The target was the chromosomal replication initiator DnaA C-terminal domain-containing protein from Prokaryotic dsDNA virus sp.

Target sequence: MIQKEINKIKFIAEQYLDIPLGSIDGEKRTRDISLARMVVGAFIICDLDISIGKACKLLNRDRTSFYFYQKKYKEYMSDCKIYPEYIELYNFIHDTYMNDQKSLLKDANTKNWLYKLETVKNHQKIIDRKMKQIEKEAKMLGI

Starting nanobody (VHH), numbered sequentially along the chain: QVQLVESGGGLVQPGRSLRLSCAASGYTGKIYYMAWYRQAPGKQRELVASILSGGLTNYADSVKGRFTISRDNGKNTVYLQMNSLKPEDTAVYYCNVGANLYWGQGTQVTVSS

Folding the sequences together gives this model.
């Protein structure tokens, strides 16, 4: 069940930043995606007290990544002027995840919205596969 | 320096409407979270409505169906349309940006016959 809780936290972060679902688990390193990874990683080990060893498995990231997340947590939480968006996201995740699970579960629109987002994510995967096939065909034709 | 300027408060009769506005200036970066809170005399400040940059909204149960939050991302401005106002809505309304990080000075809304 702990993986479901991690998935909720990732979802909350991706929604807050308005980035595509699955961005945290992907390979892109844009500013907002990197911010999401740092905060989610820090929240898991610092707030939920999950060991770095377990967190590595849950997020499929190496131990070096979590040492970096922990270092940045200490730095950014020490002074809100250094990286205000870090603190804003951290606080939003904390309040949303910890304070009102009942409100999130009671909101049928939230559940329907989660289904719609999963559907869009799956459609994007299909589009990506088709684009790669078209690119392969173009290379074979010498275009 | 971040500044939040609320406007649109006032005295109105029950059943009438008001529209609050809050413009944020001096904020560096993207504003992800904008919200309205309110505080009645002798009571704790409570969330009224919030909106994320992607458009996702959340409302207090007491205002659902009567109040609508919206935002203009190009102007960094959040709005609260308050319909069917009740005396219980009487409070100072505060604009909030950055998940409780920045607050406006508040605008008074009074609903009285």
């Amino acid at each position: 069940m702990i993986q479901k809780e991690i998935n909720k936290i990732k979802f909350i972060a991706e929604q807050y930043l308005d980035i595509p679902l699955g961005s945290i688990d992907g390979e892109k390193r844009t500013r907002d995606i990197s911010l999401a990874r740092m905060v989610v990683g820090a929240f898991i080990i610092c707030d939920l007290d999950i060991s770095i060893g377990k967190a590595c498995k849950l997020l499929n990231r190496d131990r070096t990544s979590f040492y970096f997340y922990q270092k940045k947590y200490k730095e950014y939480m020490s002074d809100c002027k250094i990286y205000p968006e870090y603190i804003e996201l951290y606080n939003f995740i904390h309040d949303t995840y910890m304070n009102d699970q009942k409100s999130l579960l009671k909101d049928a629109n939230t559940k329907n919205w989660l289904y719609k987002l999963e559907t869009v994510k799956n459609h994007q995967k299909i589009i990506d596969r088709k684009m790669k096939q078209i690119e392969k065909e173009a290379k074979m034709l010498g275009i | 320096q971040v500044q939040l300027v609320e406007s649109g408060g006032g005295l109105v009769q029950p059943g009438r409407s008001l529209r609050l506005s809050c413009a944020a200036s001096g904020y560096t970066g993207k504003i992800y979270y904008m919200a309205w809170y309110r505080q009645a005399p002798g009571k704790q400040r409570e969330l009224v409505a919030s909106i994320l940059s992607g458009g996702l909204t959340n409302y207090a149960d007491s205002v659902k169906g009567r109040f609508t939050i919206s935002r203009d991302n190009g102007k960094n401005t959040v709005y609260l349309q308050m319909n069917s106002l009740k005396p219980e809505d009487t409070a100072v309304y505060y604009c909030n940006v950055g998940a409780n990080l920045y607050w406006g000075q508040g605008t008074q809304v009074t609903v009285s016959s």

Nothing was measured in the laboratory: all structures and all changes in binding described here were computed.

## Step 1: Y33W

In the nanobody's CDR1, Y33 rested against the target's Y16 and F92. The mutation Y33W gave it a larger aromatic ring system and was predicted to diminish binding. The variant could not be placed on the target with confidence, so its contacts were unknown. Tyrosine may already have been a close fit for this aromatic patch. The starting sequence remained the working design.

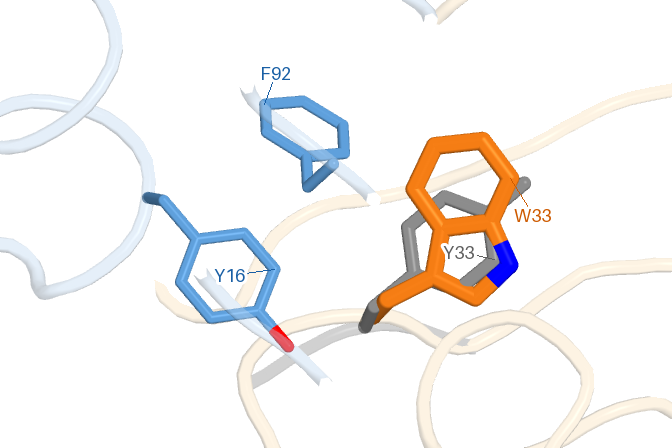
Y33W near target Y16 and F92, with the variant overlaid on the earlier pose, the old side chain in gray, the new one in orange and target residues in blue. Dashes in these pictures mark polar contacts in a single prediction; the description keeps to bonds found in a majority of the models.

## Step 2: L52F

L52, in CDR2, leaned on the same target residues, Y16 and F92. Making it aromatic with L52F was expected to reduce affinity, and the mutation was dropped. No reliable binding pose emerged. Phenylalanine is hydrophobic too, but a flat, rigid ring may not settle where leucine's shorter, branched side chain does.

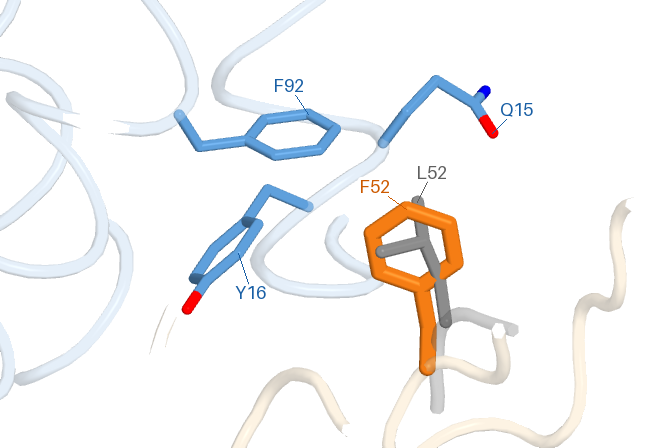
L52F beside the target's Q15, Y16 and F92.

## Step 3: K30R + L52M

K30 in CDR1 only grazed the target's L17, while L52 lay against Y16 and F92. Together, K30R + L52M were predicted to diminish binding, and neither was kept. The arrangement of the complex was uncertain. Arginine preserves the positive charge, and methionine trades leucine's branch for a flexible chain that might pack less snugly, but the loss could not be assigned to either mutation.

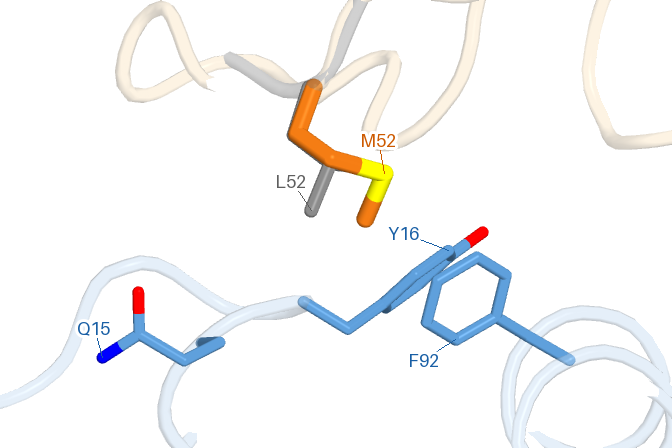
L52M overlaid on the earlier pose, with target Q15, Y16 and F92.

## Step 4: G98T

G98T added a side chain in CDR3, where glycine had made only glancing contact with the target's E88. Affinity was expected to fall, so glycine stayed. There was no dependable pose to inspect. Glycine needs little room and allows backbone angles that other residues resist, and either property could have mattered here.

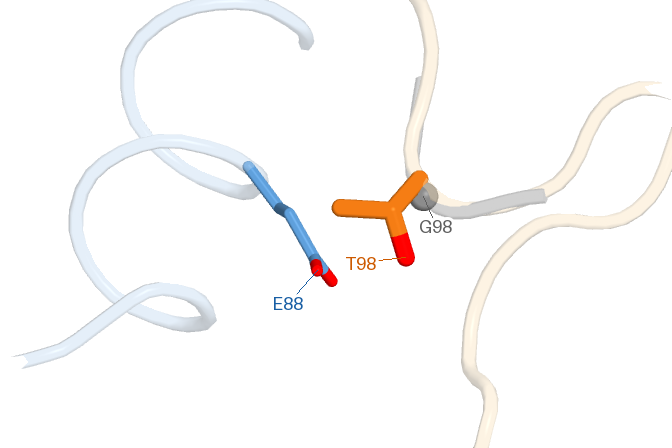
G98T and the target's E88, with the variant superimposed on the earlier pose.

## Step 5: Y32F

The nanobody's Y32, in CDR1, packed against target Y16 and L17 and formed a hydrogen bond with target D32. Y32F kept the ring and removed its hydroxyl. This mutation was predicted to diminish binding and was discarded. Although the variant's position on the target was unresolved, so small a chemical change suggested that a polar partner for the target's aspartate was valuable.

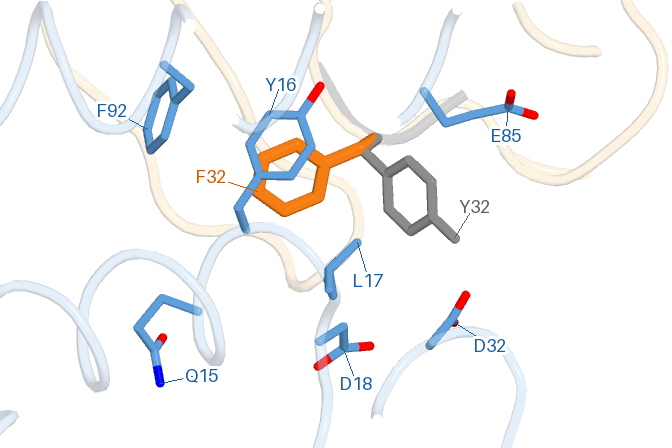
Y32F overlaid on the earlier pose, among target residues including Y16, L17 and D32.

## Step 6: Y33V + S53R

Y33V + S53R shrank the CDR1 residue that met target Y16 and F92 and lengthened a CDR2 serine that just brushed target Y16 and D18. The pair was expected to reduce affinity, leaving the working design as it was. No trustworthy pose showed whether arginine reached D18. Valine may have covered too little of the aromatic patch, though the two effects could not be separated.

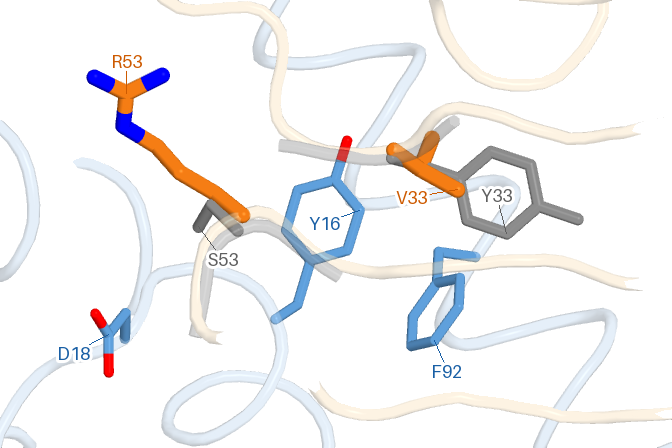
Y33V + S53R with the target's Y16, D18 and F92.

## Step 7: Y27W

Y27, in CDR1, was hydrogen-bonded to the target's E88. With Y27W, the prediction was for diminished binding, and tyrosine was retained. The new contacts could not be established. Tryptophan can also donate a hydrogen bond, but its donor sits at a different distance and angle, perhaps a poor match for this glutamate.

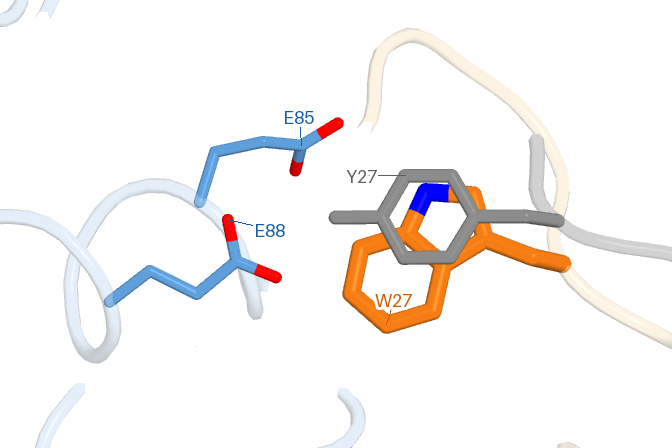
Y27W near target E85 and E88.

## Step 8: S53H

S53 sat in CDR2, in faint contact with target Y16 and D18. The single mutation S53H was predicted to leave binding about the same and was not adopted. Its pose was also uncertain, so the contacts offered no explanation. The position apparently tolerated a larger polar side chain without gaining from it.

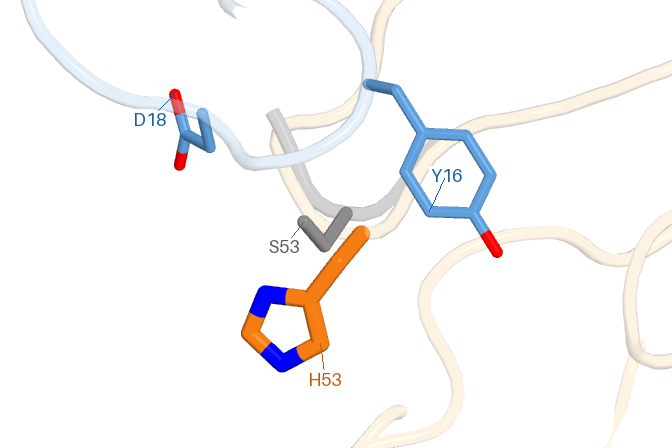
S53H alongside the target's Y16 and D18.

## Step 9: L52Y

L52Y put a ring with a hydroxyl in place of the CDR2 leucine that touched target Y16 and F92. Reduced affinity was expected, and the mutation was set aside. The variant had no well-defined binding mode. With both phenylalanine and tyrosine faring worse on their own, the likely lesson was that this site suited leucine's compact shape.

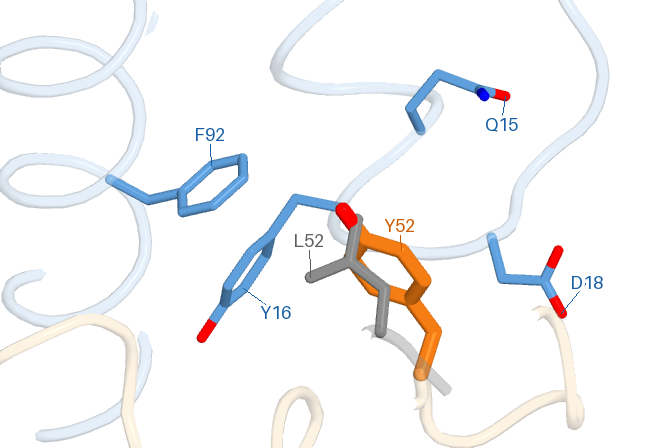
L52Y with target Q15, Y16, D18 and F92.

## Step 10: G98R

G98R placed a positive charge in CDR3, at the glycine that skimmed the target's E88. It was predicted to diminish binding, so G98 remained. The modelling gave no firm pose and thus no evidence of a salt bridge. Since threonine had also done worse, a need for glycine's small size or flexibility seemed to outweigh any attraction to the nearby acid.

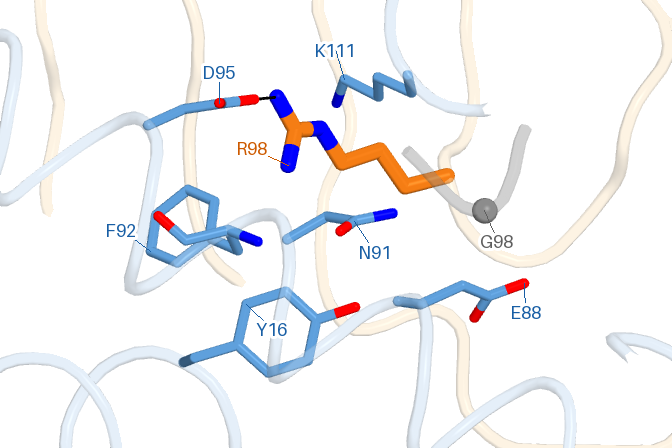
G98R among target residues including E88, N91 and D95.

## Step 11: Y33V + L101F

Y33 contacted target Y16 and F92, and L101 in CDR3 lay against target E88. The combination Y33V + L101F was expected to reduce affinity and was not carried forward. How it sat on the target was unclear. Every variant lacking Y33 had fared worse, which pointed toward keeping that tyrosine, but valine was never tried alone and L101F could have contributed.

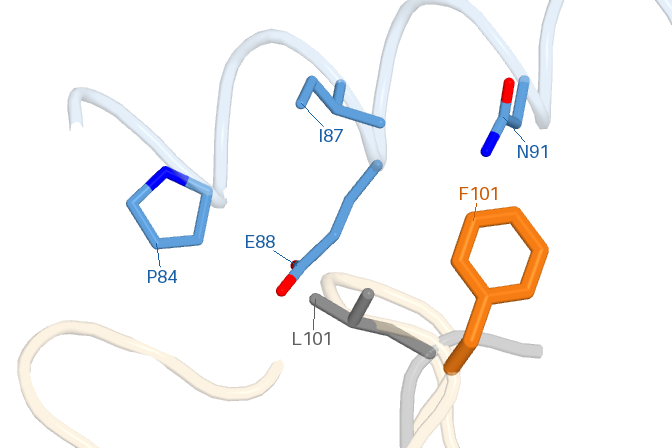
L101F superimposed on the earlier pose, near target P84, I87, E88 and N91.

## Step 12: Y32R

Y32R replaced the CDR1 tyrosine that packed on target Y16 and L17 and hydrogen-bonded to target D32. It was predicted to boost binding greatly, and the variant became the working design.

The nanobody's R32 kept the packing against Y16 and L17, donated a hydrogen bond to the L17 backbone, and formed salt bridges with the target's D32 and E85. Arginine probably suited the site because its long stalk could lie along hydrophobic residues while its charged tip reached the acids. This agreed with Y32F, which had left the aspartate without a polar group at this position.

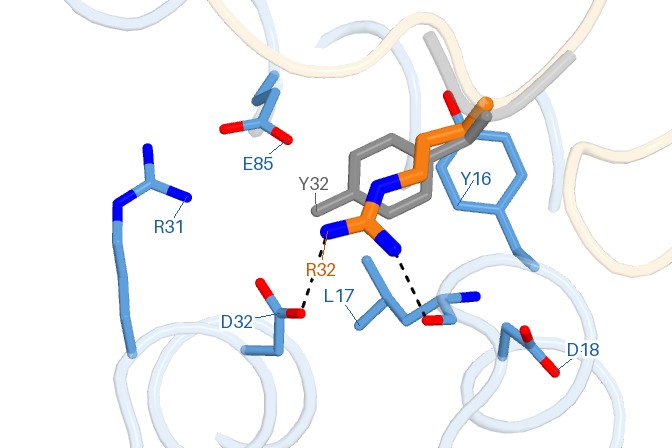
Y32R among target residues including Y16, L17, D32 and E85.

## Step 13: A99V

In the working design, A99 of CDR3 touched the target's N91 and F92, and its backbone was hydrogen-bonded to N91. The mutation A99V was expected to enhance affinity and joined Y32R in the working design.

Valine preserved those interactions and extended the packing to target Y16 and E88. Its extra methyl groups likely filled space between the target's helical residues without disturbing the backbone hydrogen bond.

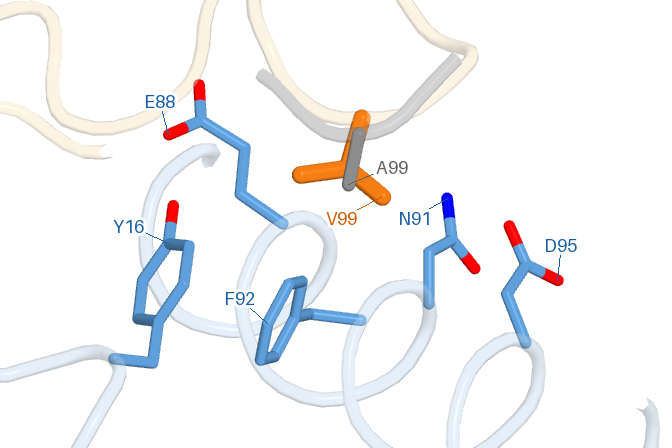
A99V with the target's Y16, E88, N91, F92 and D95.

## Step 14: G29Y + G54N

G29 in CDR1 had no consistent contact with the target, and G54 in CDR2 scarcely reached target D18. Binding was predicted to get a boost from G29Y + G54N, and both mutations entered the working design.

Y29 lay across target P84, E85 and E88 and made a hydrogen bond to E88. N54 rested on target D18 and hydrogen-bonded to the backbone of Q15. Each side chain appeared to extend the interface with both packing and a polar interaction, but their separate contributions were unknown.

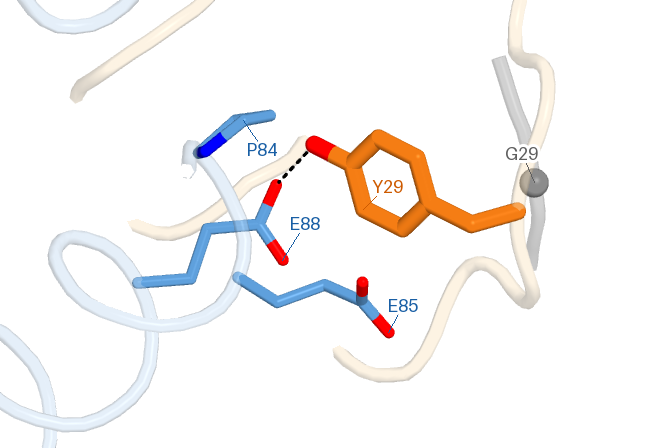
G29Y beside target P84, E85 and E88.

## Step 15: L101M

By now, L101 in CDR3 packed against the target's P84 as well as E88. L101M was expected to leave affinity essentially unchanged, so leucine stayed. Methionine held both contacts and also reached target I87. The added contact may have been too peripheral to matter, or offset by the cost of ordering a more flexible side chain.

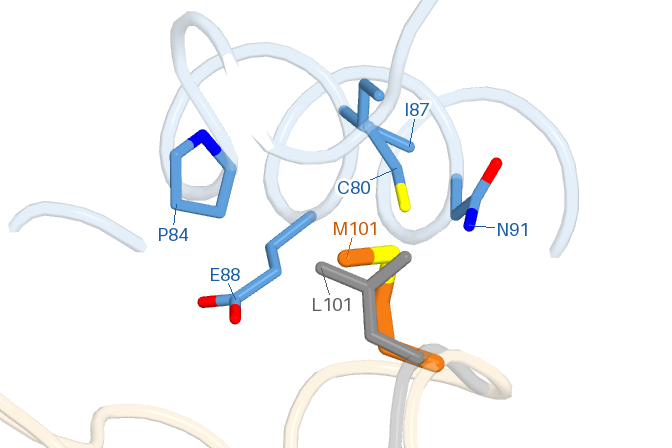
L101M near target residues including P84, I87 and E88.

## Step 16: Y29H + L56I

Y29 in CDR1 covered target P84, E85 and E88 and hydrogen-bonded to E88, while L56 in CDR2 touched target K111. Little change in binding was predicted for Y29H + L56I, and the working design was kept.

Histidine reproduced the tyrosine's packing and hydrogen bond. I56 met target Q15 instead of K111, and the nanobody's L101 lost its contact with P84. Either polar ring seemed able to serve at position 29, although opposing effects of the two mutations could not be excluded.

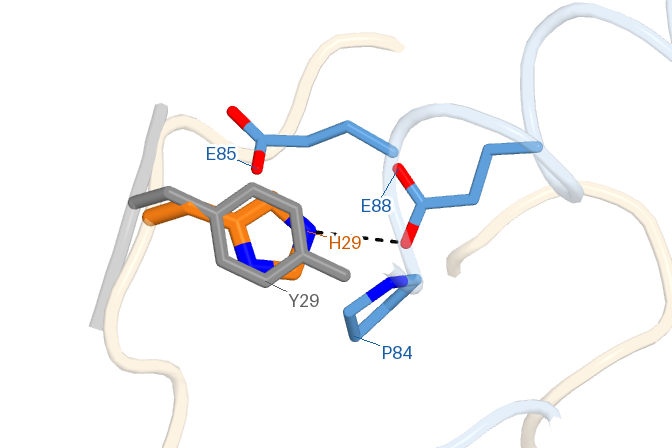
Y29H with the target's P84, E85 and E88.

## Step 17: R32M + L101W

In the working design, R32 of CDR1 packed on target Y16 and L17, hydrogen-bonded to the L17 backbone and formed a salt bridge with target D32. L101 of CDR3 rested on target P84 and E88. R32M + L101W was expected to reduce affinity sharply and was rejected.

No credible pose was obtained. Methionine's side chain cannot supply arginine's charge or donate its hydrogen bond, a plausible cause given the earlier results at position 32. The bulky tryptophan may also have played a part.

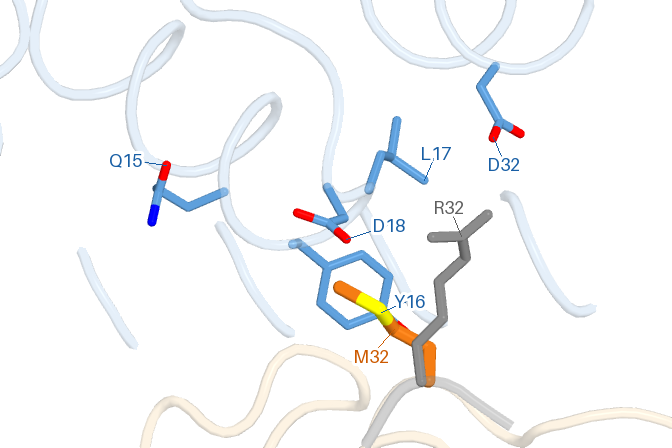
R32M overlaid on the earlier pose, with target residues including Y16, L17 and D32.

## Step 18: L56F

L56F introduced a ring at the CDR2 position that leaned on the target's K111. The mutation was predicted to make no appreciable difference to binding and was not retained. Like isoleucine before it, phenylalanine contacted target Q15 instead of K111, suggesting that this position could exchange one modest contact for another at little cost.

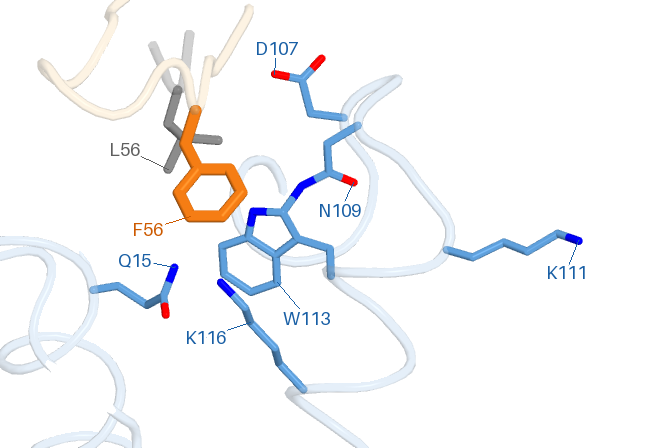
L56F among target residues including Q15, D107 and K111.

## The resulting design

The best design overall was the working design from step 14, carrying G29Y + Y32R + G54N + A99V. It was predicted to bind far better than the starting nanobody, with moderate confidence in the modelled interface.

Its sequence: QVQLVESGGGLVQPGRSLRLSCAASGYTYKIRYMAWYRQAPGKQRELVASILSNGLTNYADSVKGRFTISRDNGKNTVYLQMNSLKPEDTAVYYCNVGVNLYWGQGTQVTVSS

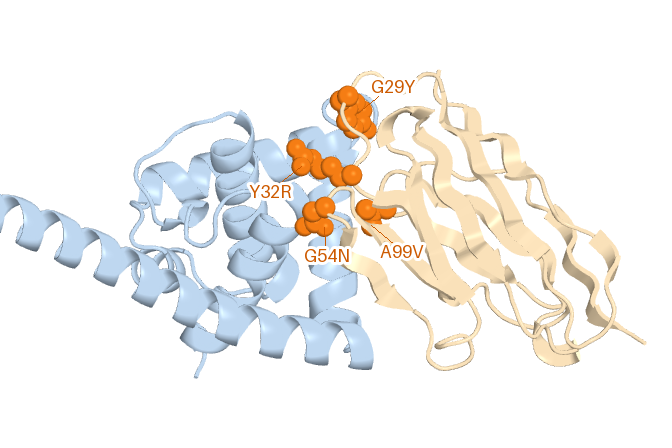
The whole final complex, with the target in pale blue, the nanobody in pale orange and the side chains that differ from the start as orange spheres.

## What the predictions favored

The clearest preference was for arginine at nanobody position 32, pairing with the target's D32 while lying along Y16 and L17. Around the target's aromatic Y16 and F92, the predictions favored shape over sheer size: valine at nanobody position 99, leucine at 52 and tyrosine at 33, which in the final model packed on F92.

The target's E88 appeared to suit rings that donate hydrogen bonds, with tyrosine at nanobody position 27 and tyrosine or possibly histidine at 29. A small polar residue, N54, met the target's Q15 backbone and D18, though its benefit was seen only together with Y29. The nanobody's N58 also hydrogen-bonded to target Q101 and S103, and its N100 to target D95, but neither position was varied.

Other nanobody positions were more forgiving, with histidine tolerated at 53, phenylalanine at 56 and methionine at 101, all without predicted gain. The predictions argued against a purely nonpolar side chain at 32, tryptophan at 27 or 33, aromatic rings at 52, and threonine or arginine in place of G98. Large rings at 101 appeared only in paired mutations that fared worse, so they remained doubtful.